# Reading a nanobody interface, edit by edit

The target is a putative bacteriocin transport accessory protein from Eremococcus coleocola, or possibly one domain of it. The binder is a nanobody.

Target sequence: MKKAYKITCLCFITSSLVACASSENTTSNKNEPEKSSISMIAFESGQELLEESPSEKKATYESLDQIRHTDGSLADQMSFSQIQAITSEEELAQRMKASDQEPFILYLGFDECPYCKVFSPKINQLASELDVTLHYYNTHTFDATALADKLGIETVPHAFIIKDGKPVEFVNQNSDMQELEDFLRDFKAL

Starting binder: QVQLQESGGGLVQPGGSLRLSCAASGLTSSRFTIGWFRQAPGKEREFVAMIMWEVGITDYADSVKGRFTISRDNGKNTVYLQMDSLKPEDTAVYYCAALLRSRRLTDNAEDWHSWGQGTQVTVSS

Predicted complex (target, then binder):
């Protein structure tokens, strides 16, 4: 039996490069980072995941949950209706200050991140159905080092509910579809 | 199913220190929160401290800020509460709790999913 190595790649906030680490102890004979998932998740216009029957929704979620990253070689210029960019450090500071009255969702990511390319379409679909906006802070556009240290993260994607200047809840690339839905519903219930 | 076991309680003089431990088992992901609550005789159970396991984000009740420190040991699935500068008002049964979400939840003890049996802390001369 051949010994398989598991290679795990991460999107680090403090670097423009995707860093990889290898592990000897794997359960399969394939290299996980080299096995491409689906290039892009696409939802049909007007699709309503939250309107499916419970069994159909469970099956859809299970299928989407098997996809955690995409081939990083494919450019993705997709625009997401519910993911709106923060365009300046001043805007971020203002949203943080206002968050005692106007909680918001802070999404840290960058455009080339293979995990962000899968995270964004998933959470955007649910956010669209729930009428929730995420505020995207691009960690390659802005120096996110101090913010990331305060939030306790080194990698992207992460989305945080911010209230009263503090992180209340988060989801990341390891969150399944049900966790993403619960996160957005928790935000709406604030 | 999640099980929590507290240890480290005892009797200590004012100004002394204790370290509580909460050993967790049955957790199936890293996206959970561990908290400490306490209940003094005749009082409601109150929040003390919490840590979101995966990211290490902590929060504290105002009454313990600067004196208590919550921490984790990833290798042992264990959370610690270091209690320094103890006061008689800190006398209580201390409970470990798990929330199966990475969420700050300080006001509603009843929303926490699993609880330990508690450990007594007594601060007395």
């Amino acid at each position: 039996m051949k010994k398989a190595y598991k290679i795990t790649c991460l999107c680090f906030i403090t670097s423009s490069l995707v860093a990889c680490a290898s592990s000897e102890n794997t359960t399969s004979n394939k290299n996980e980072p080299e096995k491409s998932s689906i290039s892009m998740i696409a939802f049909e216009s007007g699709q309503e995941l939250l309107e499916e029957s419970p069994s159909e929704k469970k099956a859809t979620y299970e299928s989407l949950d098997q996809i955690r990253h995409t081939d990083g070689s494919l450019a993705d210029q997709m625009s997401f209706s519910q993911i709106q960019a923060i365009t300046s450090e001043e805007e971020l500071a203002q949203r943080m200050k206002a968050s005692d009255q106007e909680p918001f969702i802070l999404y840290l990511g960058f455009d080339e991140c293979p995990y962000c390319k899968v995270f964004s379409p998933k959470i955007n679909q649910l956010a669209s159905e729930l009428d929730v906006t995420l505020h995207y802070y691009n960690t390659h556009t802005f120096d996110a080092t101090a913010l990331a240290d305060k939030l306790g993260i080194e990698t992207v994607p992460h989305a945080f509910i911010i209230k009263d200047g503090k992180p209340v809840e988060f989801v990341n690339q390891n969150s399944d579809m049900q966790e993403l839905e619960d996160f957005l519903r928790d935000f709406k219930a604030l | 199913q999640v099980q929590l076991q507290e240890s480290g309680g005892g009797l200590v003089q004012p100004g002394g220190s204790l370290r509580l431990s909460c050993a967790a088992s049955g957790l199936t992901s890293s996206r959970f929160t561990i908290g400490w609550f306490r209940q003094a005789p005749g009082k409601e159970r109150e929040f003390v401290a919490m840590i979101m396991w995966e990211v290490g984000i902590t929060d504290y009740a105002d009454s313990v800020k600067g004196r208590f420190t919550i921490s984790r040991d990833n290798g042992k699935n264990t959370v610690y509460l270091q209690m320094d500068s103890l006061k008689p008002e800190d006398t209580a049964v201390y409970y470990c709790a798990a929330l199966l979400r990475s969420r700050r939840l300080t006001d509603n003890a009843e929303d926490w999913h699993s609880w330990g049996q508690g450990t007594q802390v007594t601060v007395s001369s």

Numbering is sequential along each chain and follows no antibody scheme. The site centres on the target strand from K166 to F170, flanked by loop residues such as G152 and N172 and the acidic helix residues E179, D182 and D186. Every structure and outcome here is computed, and nothing has been measured.

## 1. R101Y

In the binder's CDR3, R101 forms salt bridges with target E169 and D186. Should we worry about predicted binding after R101Y?

Result: Yes, it is predicted to worsen greatly. No reliable pose emerges, probably because neutral tyrosine cannot balance those acids. The starting design stands.

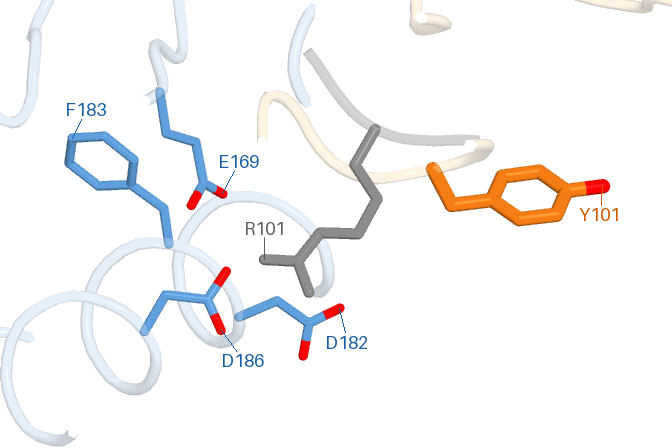
R101Y overlaid on the earlier pose near target E169 and D186, with the old side chain gray, the new one orange and target residues blue. In every panel, a dashed line is a polar contact in that particular model; the text counts only contacts that most of the models share.

## 2. S102P

Next door, binder S102 rests against target F170 and shares a backbone hydrogen bond with it. Does S102P make the modelled binding better?

Result: Yes, predicted binding goes up. Proline keeps both interactions, and its ring may hold the loop in a shape that fits. In CDR1, binder R31 leaves target N174 for hydrogen bonds to F170, N172 and S175. S102P is carried forward.

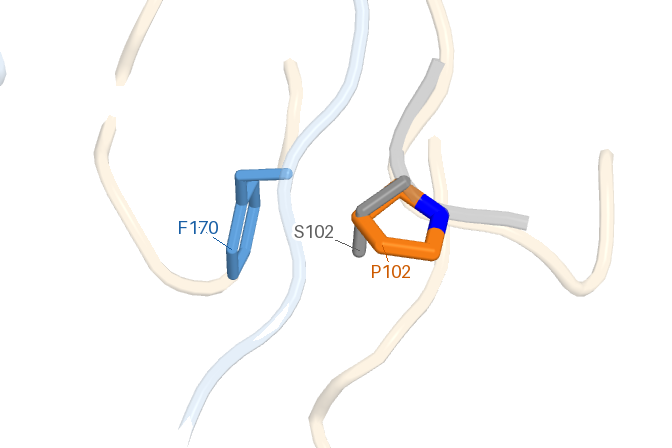
S102P beside target F170.

## 3. R104Y

Binder R104, in CDR3, lies against target V168 and pairs backbones with it, close to the like charge of target K166. Is predicted binding tighter or looser after R104Y?

Result: Much looser. The V168 interactions survive, the charge conflict goes, and binder V55 gains target I153, so the contacts do not explain the loss. We keep arginine.

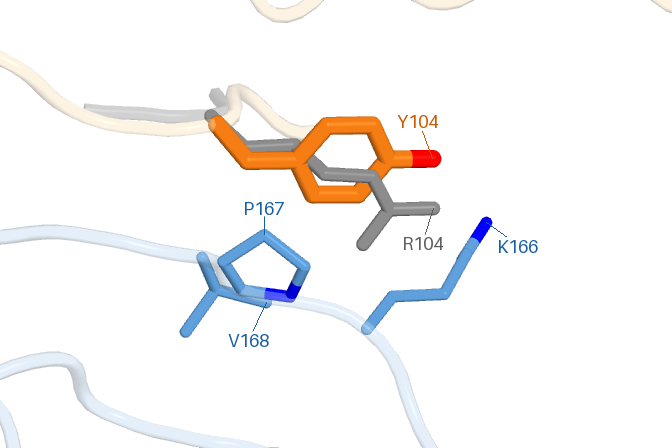
R104Y with target K166, P167 and V168.

## 4. D59N

In CDR2, binder D59 only grazes target K166. Is the best design so far improved by D59N?

Result: It appears not; predicted binding worsens sharply, and the mutant has no dependable pose. Asparagine is about the size of aspartate but neutral, which suggests that the charge matters even without close contact.

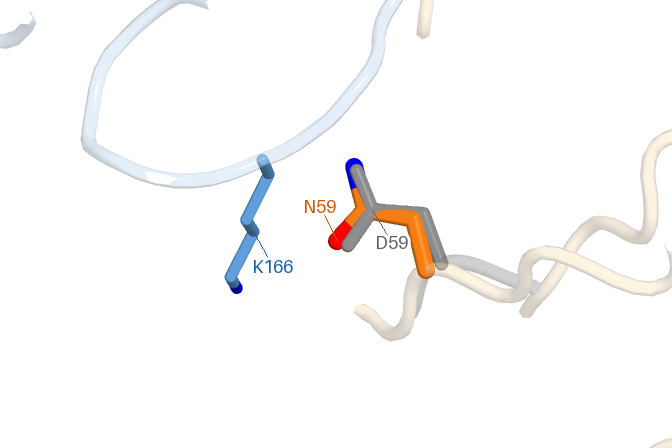
D59N near target K166.

## 5. D59G

Now the same aspartate, at the edge of target K166, loses its side chain altogether. Does D59G impair modelled binding?

Result: Yes, severely. The model cannot place the binder with confidence. Glycine also lacks the attraction to lysine, and it may loosen the binder's backbone. D59 stays.

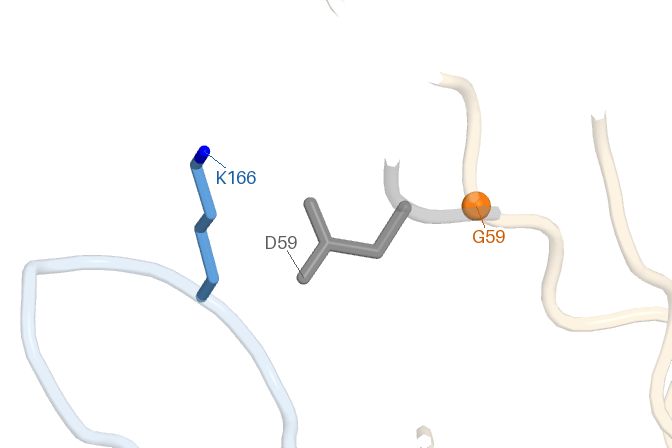
D59G near target K166.

## 6. P102I

Binder P102 meets target F170 through both packing and a backbone hydrogen bond. Does P102I weaken or strengthen the predicted association?

Result: It weakens it greatly, leaving no trustworthy pose. Both serine and proline fit here, so the bulkier, branched isoleucine may simply lack room.

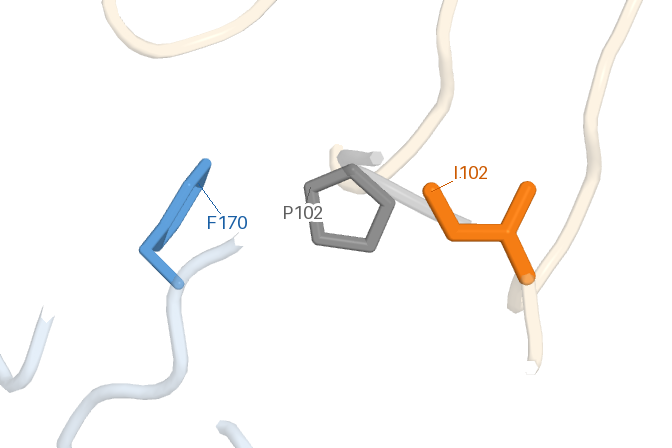
P102I overlaid on the earlier pose beside target F170.

## 7. V55Q

Binder V55, in CDR2, nestles against target G152 and F170. Is V55Q a threat to predicted binding?

Result: Yes, it is predicted to fall steeply, and no convincing pose remains. A long polar side chain probably suits this nonpolar patch poorly. Valine stays.

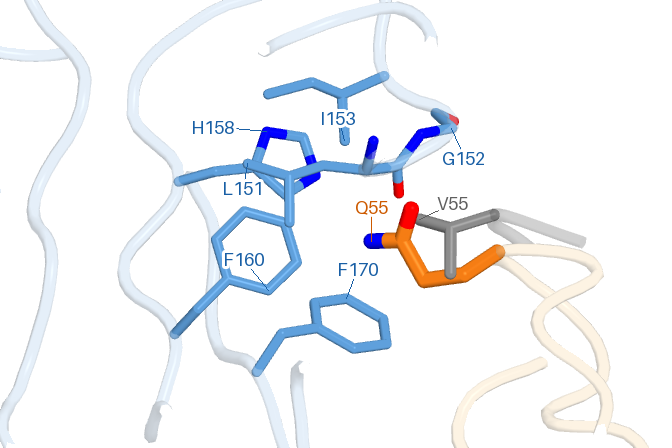
V55Q among target L151, G152, I153 and F170.

## 8. R104L

Return to binder R104, which contacts target V168 and sits near the positive K166. Does R104L make the binder hold on better in the model?

Result: Yes, predicted binding rises greatly. Leucine keeps the packing and backbone bond to V168. Binder R31 returns to target N174 and now rests on F170, giving up its hydrogen bonds to F170, N172 and S175.

Charge relief cannot be the whole story, since tyrosine is neutral too. Leucine's smaller, aliphatic shape probably fits better against valine. The best design so far is now S102P/R104L.

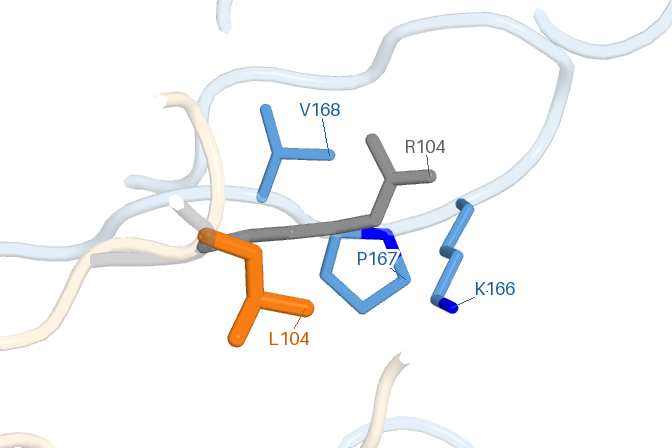
R104L with target K166, P167 and V168.

## 9. R101N

Binder R101 still bridges target E169 and D186. Do we expect tighter or looser binding after R101N?

Result: Far looser, by prediction. Asparagine finds no lasting partner and the pose shifts. Binder R103 picks up target F170, V171 and E179, while binder R31, M52 and V55 lose packing. The arginine's charge and reach seem to anchor the arrangement, and we keep it.

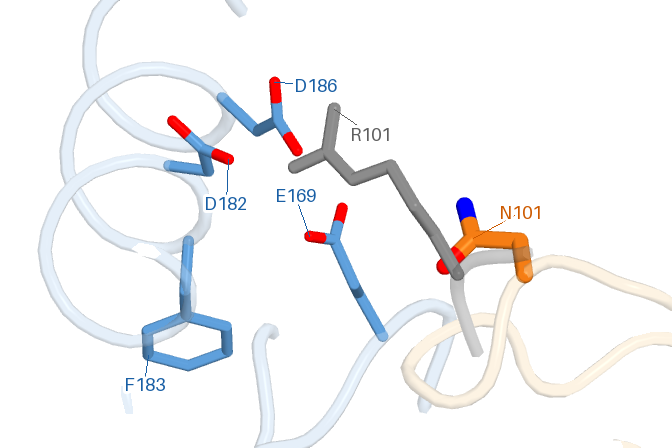
R101N near target E169, D182, F183 and D186.

## 10. V55I

Binder V55 sits against target G152 and F170. Is the design improved by V55I, which adds one carbon?

Result: It appears not; predicted binding hardly changes. Isoleucine touches the same residues, presumably because it too is branched and nonpolar. Binder L105 slips off target V168 and L190 at no evident net cost. We keep valine.

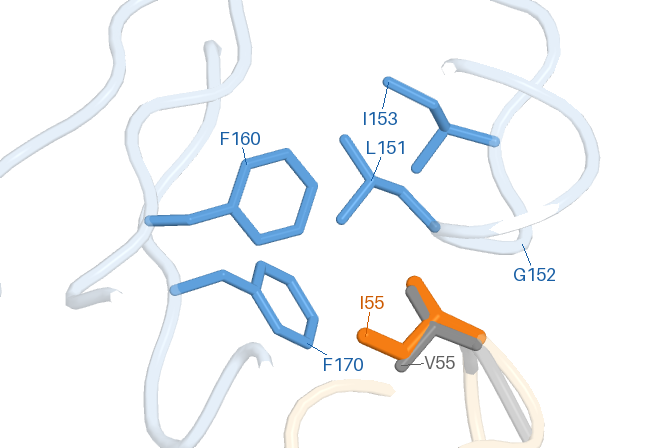
V55I among target L151, G152, I153 and F170.

## 11. R101D

This edit reverses the charge that binder R101 presents to target E169 and D186. Does R101D impair predicted binding?

Result: Yes, heavily, and the pose becomes uncertain. Aspartate is likely repelled by both acids. Like tyrosine and asparagine, it cannot replace the salt bridges.

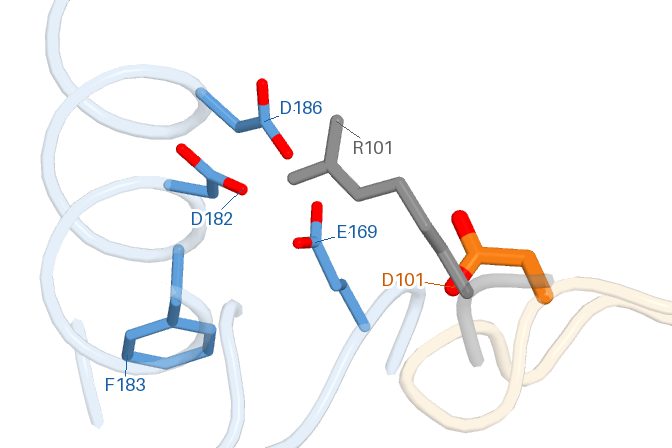
R101D near target E169, D182, F183 and D186.

## 12. D59Y

In the best design so far, binder D59 has a salt bridge to target K166. Does D59Y weaken or strengthen the modelled association?

Result: It weakens it considerably. Tyrosine lies against K166 and hydrogen bonds to the backbone of target P167, but binder T58 loses its backbone bond to K166 and binder R31 leaves target F170. The new contacts apparently cannot make up for the missing charge, so D59 stays.

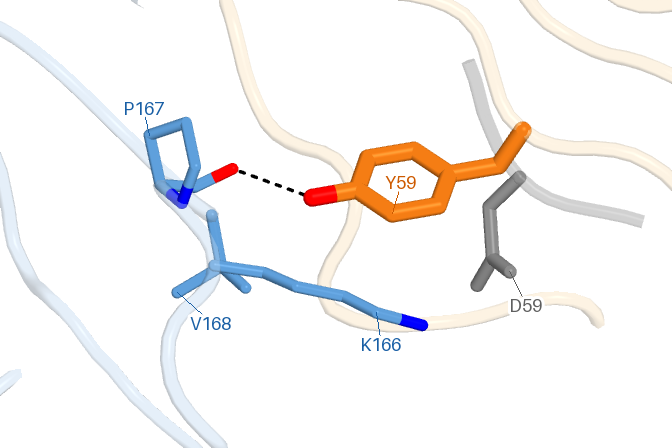
D59Y with target K166, P167 and V168.

## 13. P102I

Binder P102 still packs and pairs backbones with target F170, but now with L104 nearby. Should P102I concern us in this setting?

Result: Yes, predicted binding again drops sharply, with no reliable pose. The poor fit seems to belong to position 102 itself, whether 104 is arginine or leucine.

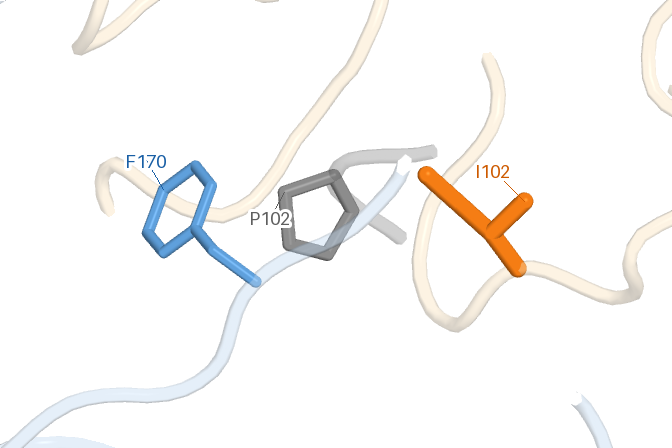
P102I overlaid on the earlier pose next to target F170.

## 14. V55D

Consider binder V55 again, against target G152 and F170. Does V55D give better predicted binding?

Result: No, it is far worse, and the model settles on no credible pose. Burying a charge against an aromatic ring is probably costly. Together, glutamine, isoleucine and aspartate suggest that this position needs to be nonpolar.

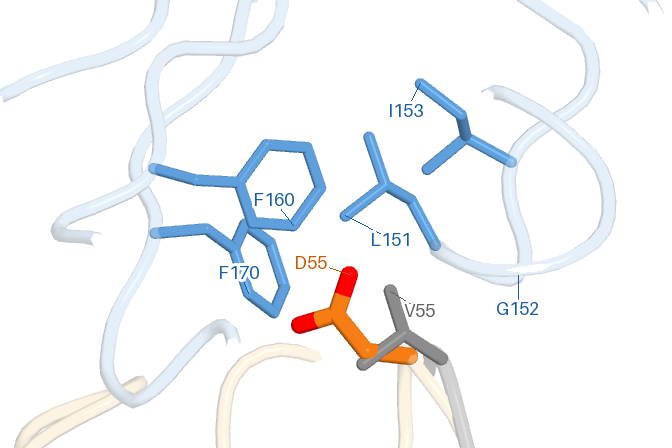
V55D overlaid on the earlier pose among target G152, I153 and F170.

## 15. L105F

In CDR3, binder L105 leans on target V168 and L190. Is modelled binding tighter or looser after L105F?

Result: Neither, really. Phenylalanine makes no persistent contact, while binder L104 gains packing on target K166. As V55I hinted, the contacts at 105 may be dispensable. Leucine stays.

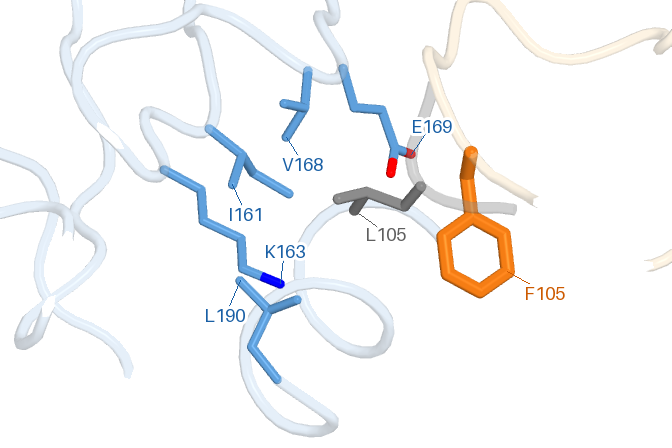
L105F near target K163, V168 and L190.

## 16. M52V

Binder M52, in CDR2, spans target V168 and F170. Is the design improved by M52V?

Result: It appears not; predicted binding worsens greatly. Valine touches only F170. Binder V55 loses target G152, and binder R31 moves from target N174 toward S175 and E179. Being nonpolar seems insufficient without methionine's reach, so we keep M52.

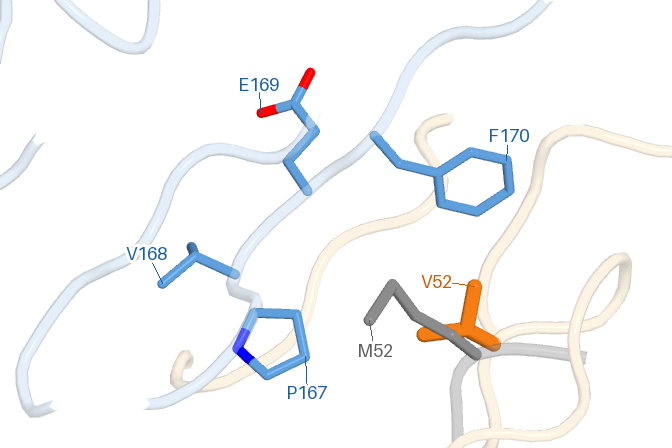
M52V beside target V168 and F170.

## 17. E54T

Binder E54, also in CDR2, lies on target F170 and hydrogen bonds to target N172. Does E54T impair predicted binding?

Result: Yes, substantially. Threonine keeps F170 but is probably too short to reach N172. Binder V55 and T58 lose their holds on target G152 and K166, and added packing of binder R103 on target D186 does not compensate. E54 stays.

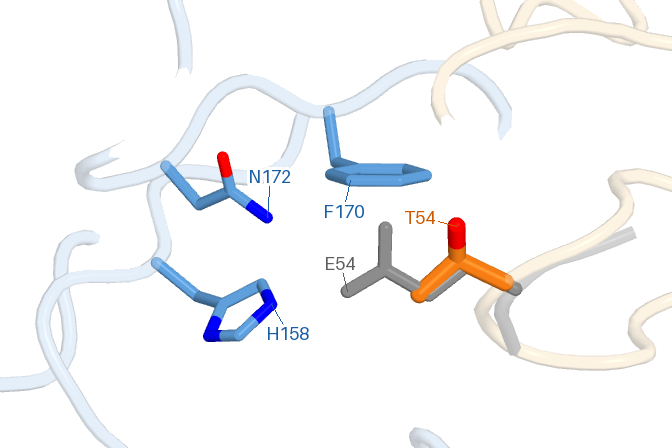
E54T with target H158, F170 and N172.

## What the target wants

The best design overall is S102P/R104L, with a confidently modelled interface and far better predicted binding than the start.

Final binder: QVQLQESGGGLVQPGGSLRLSCAASGLTSSRFTIGWFRQAPGKEREFVAMIMWEVGITDYADSVKGRFTISRDNGKNTVYLQMDSLKPEDTAVYYCAALLRPRLLTDNAEDWHSWGQGTQVTVSS

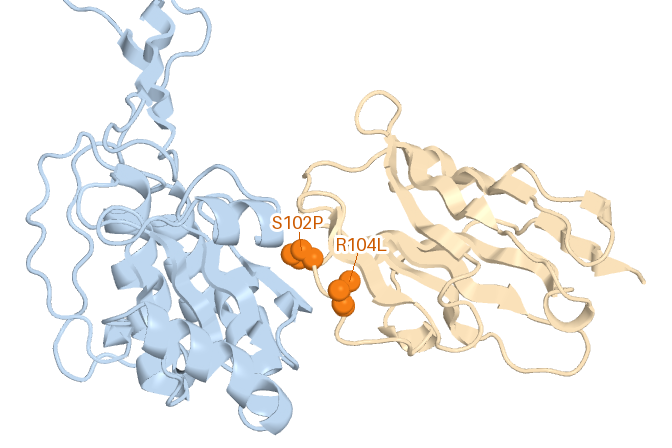
The final complex, with the target pale blue, the binder pale orange and the side chains that differ from the start as orange spheres.

The predictions favor a CDR3 that pairs backbones with the target strand: compact proline at binder position 102 against F170, and aliphatic leucine at 104 against V168. CDR2 covers the same target residues, with a long nonpolar side chain at 52 and valine or isoleucine at 55.

Around this core, they favor complementary polar groups: binder R101 for target E169 and D186, binder D59 for target K166, and binder E54 for target N172. Binder R31 and R103 also form salt bridges to target acids, though neither is tested by an edit. Binder position 105 tolerates phenylalanine as well as leucine.

The models argue against losing the charge at binder positions 59 or 101, shortening 52 or 54, or making 55 polar. They also disfavor isoleucine at 102, and arginine or tyrosine at 104.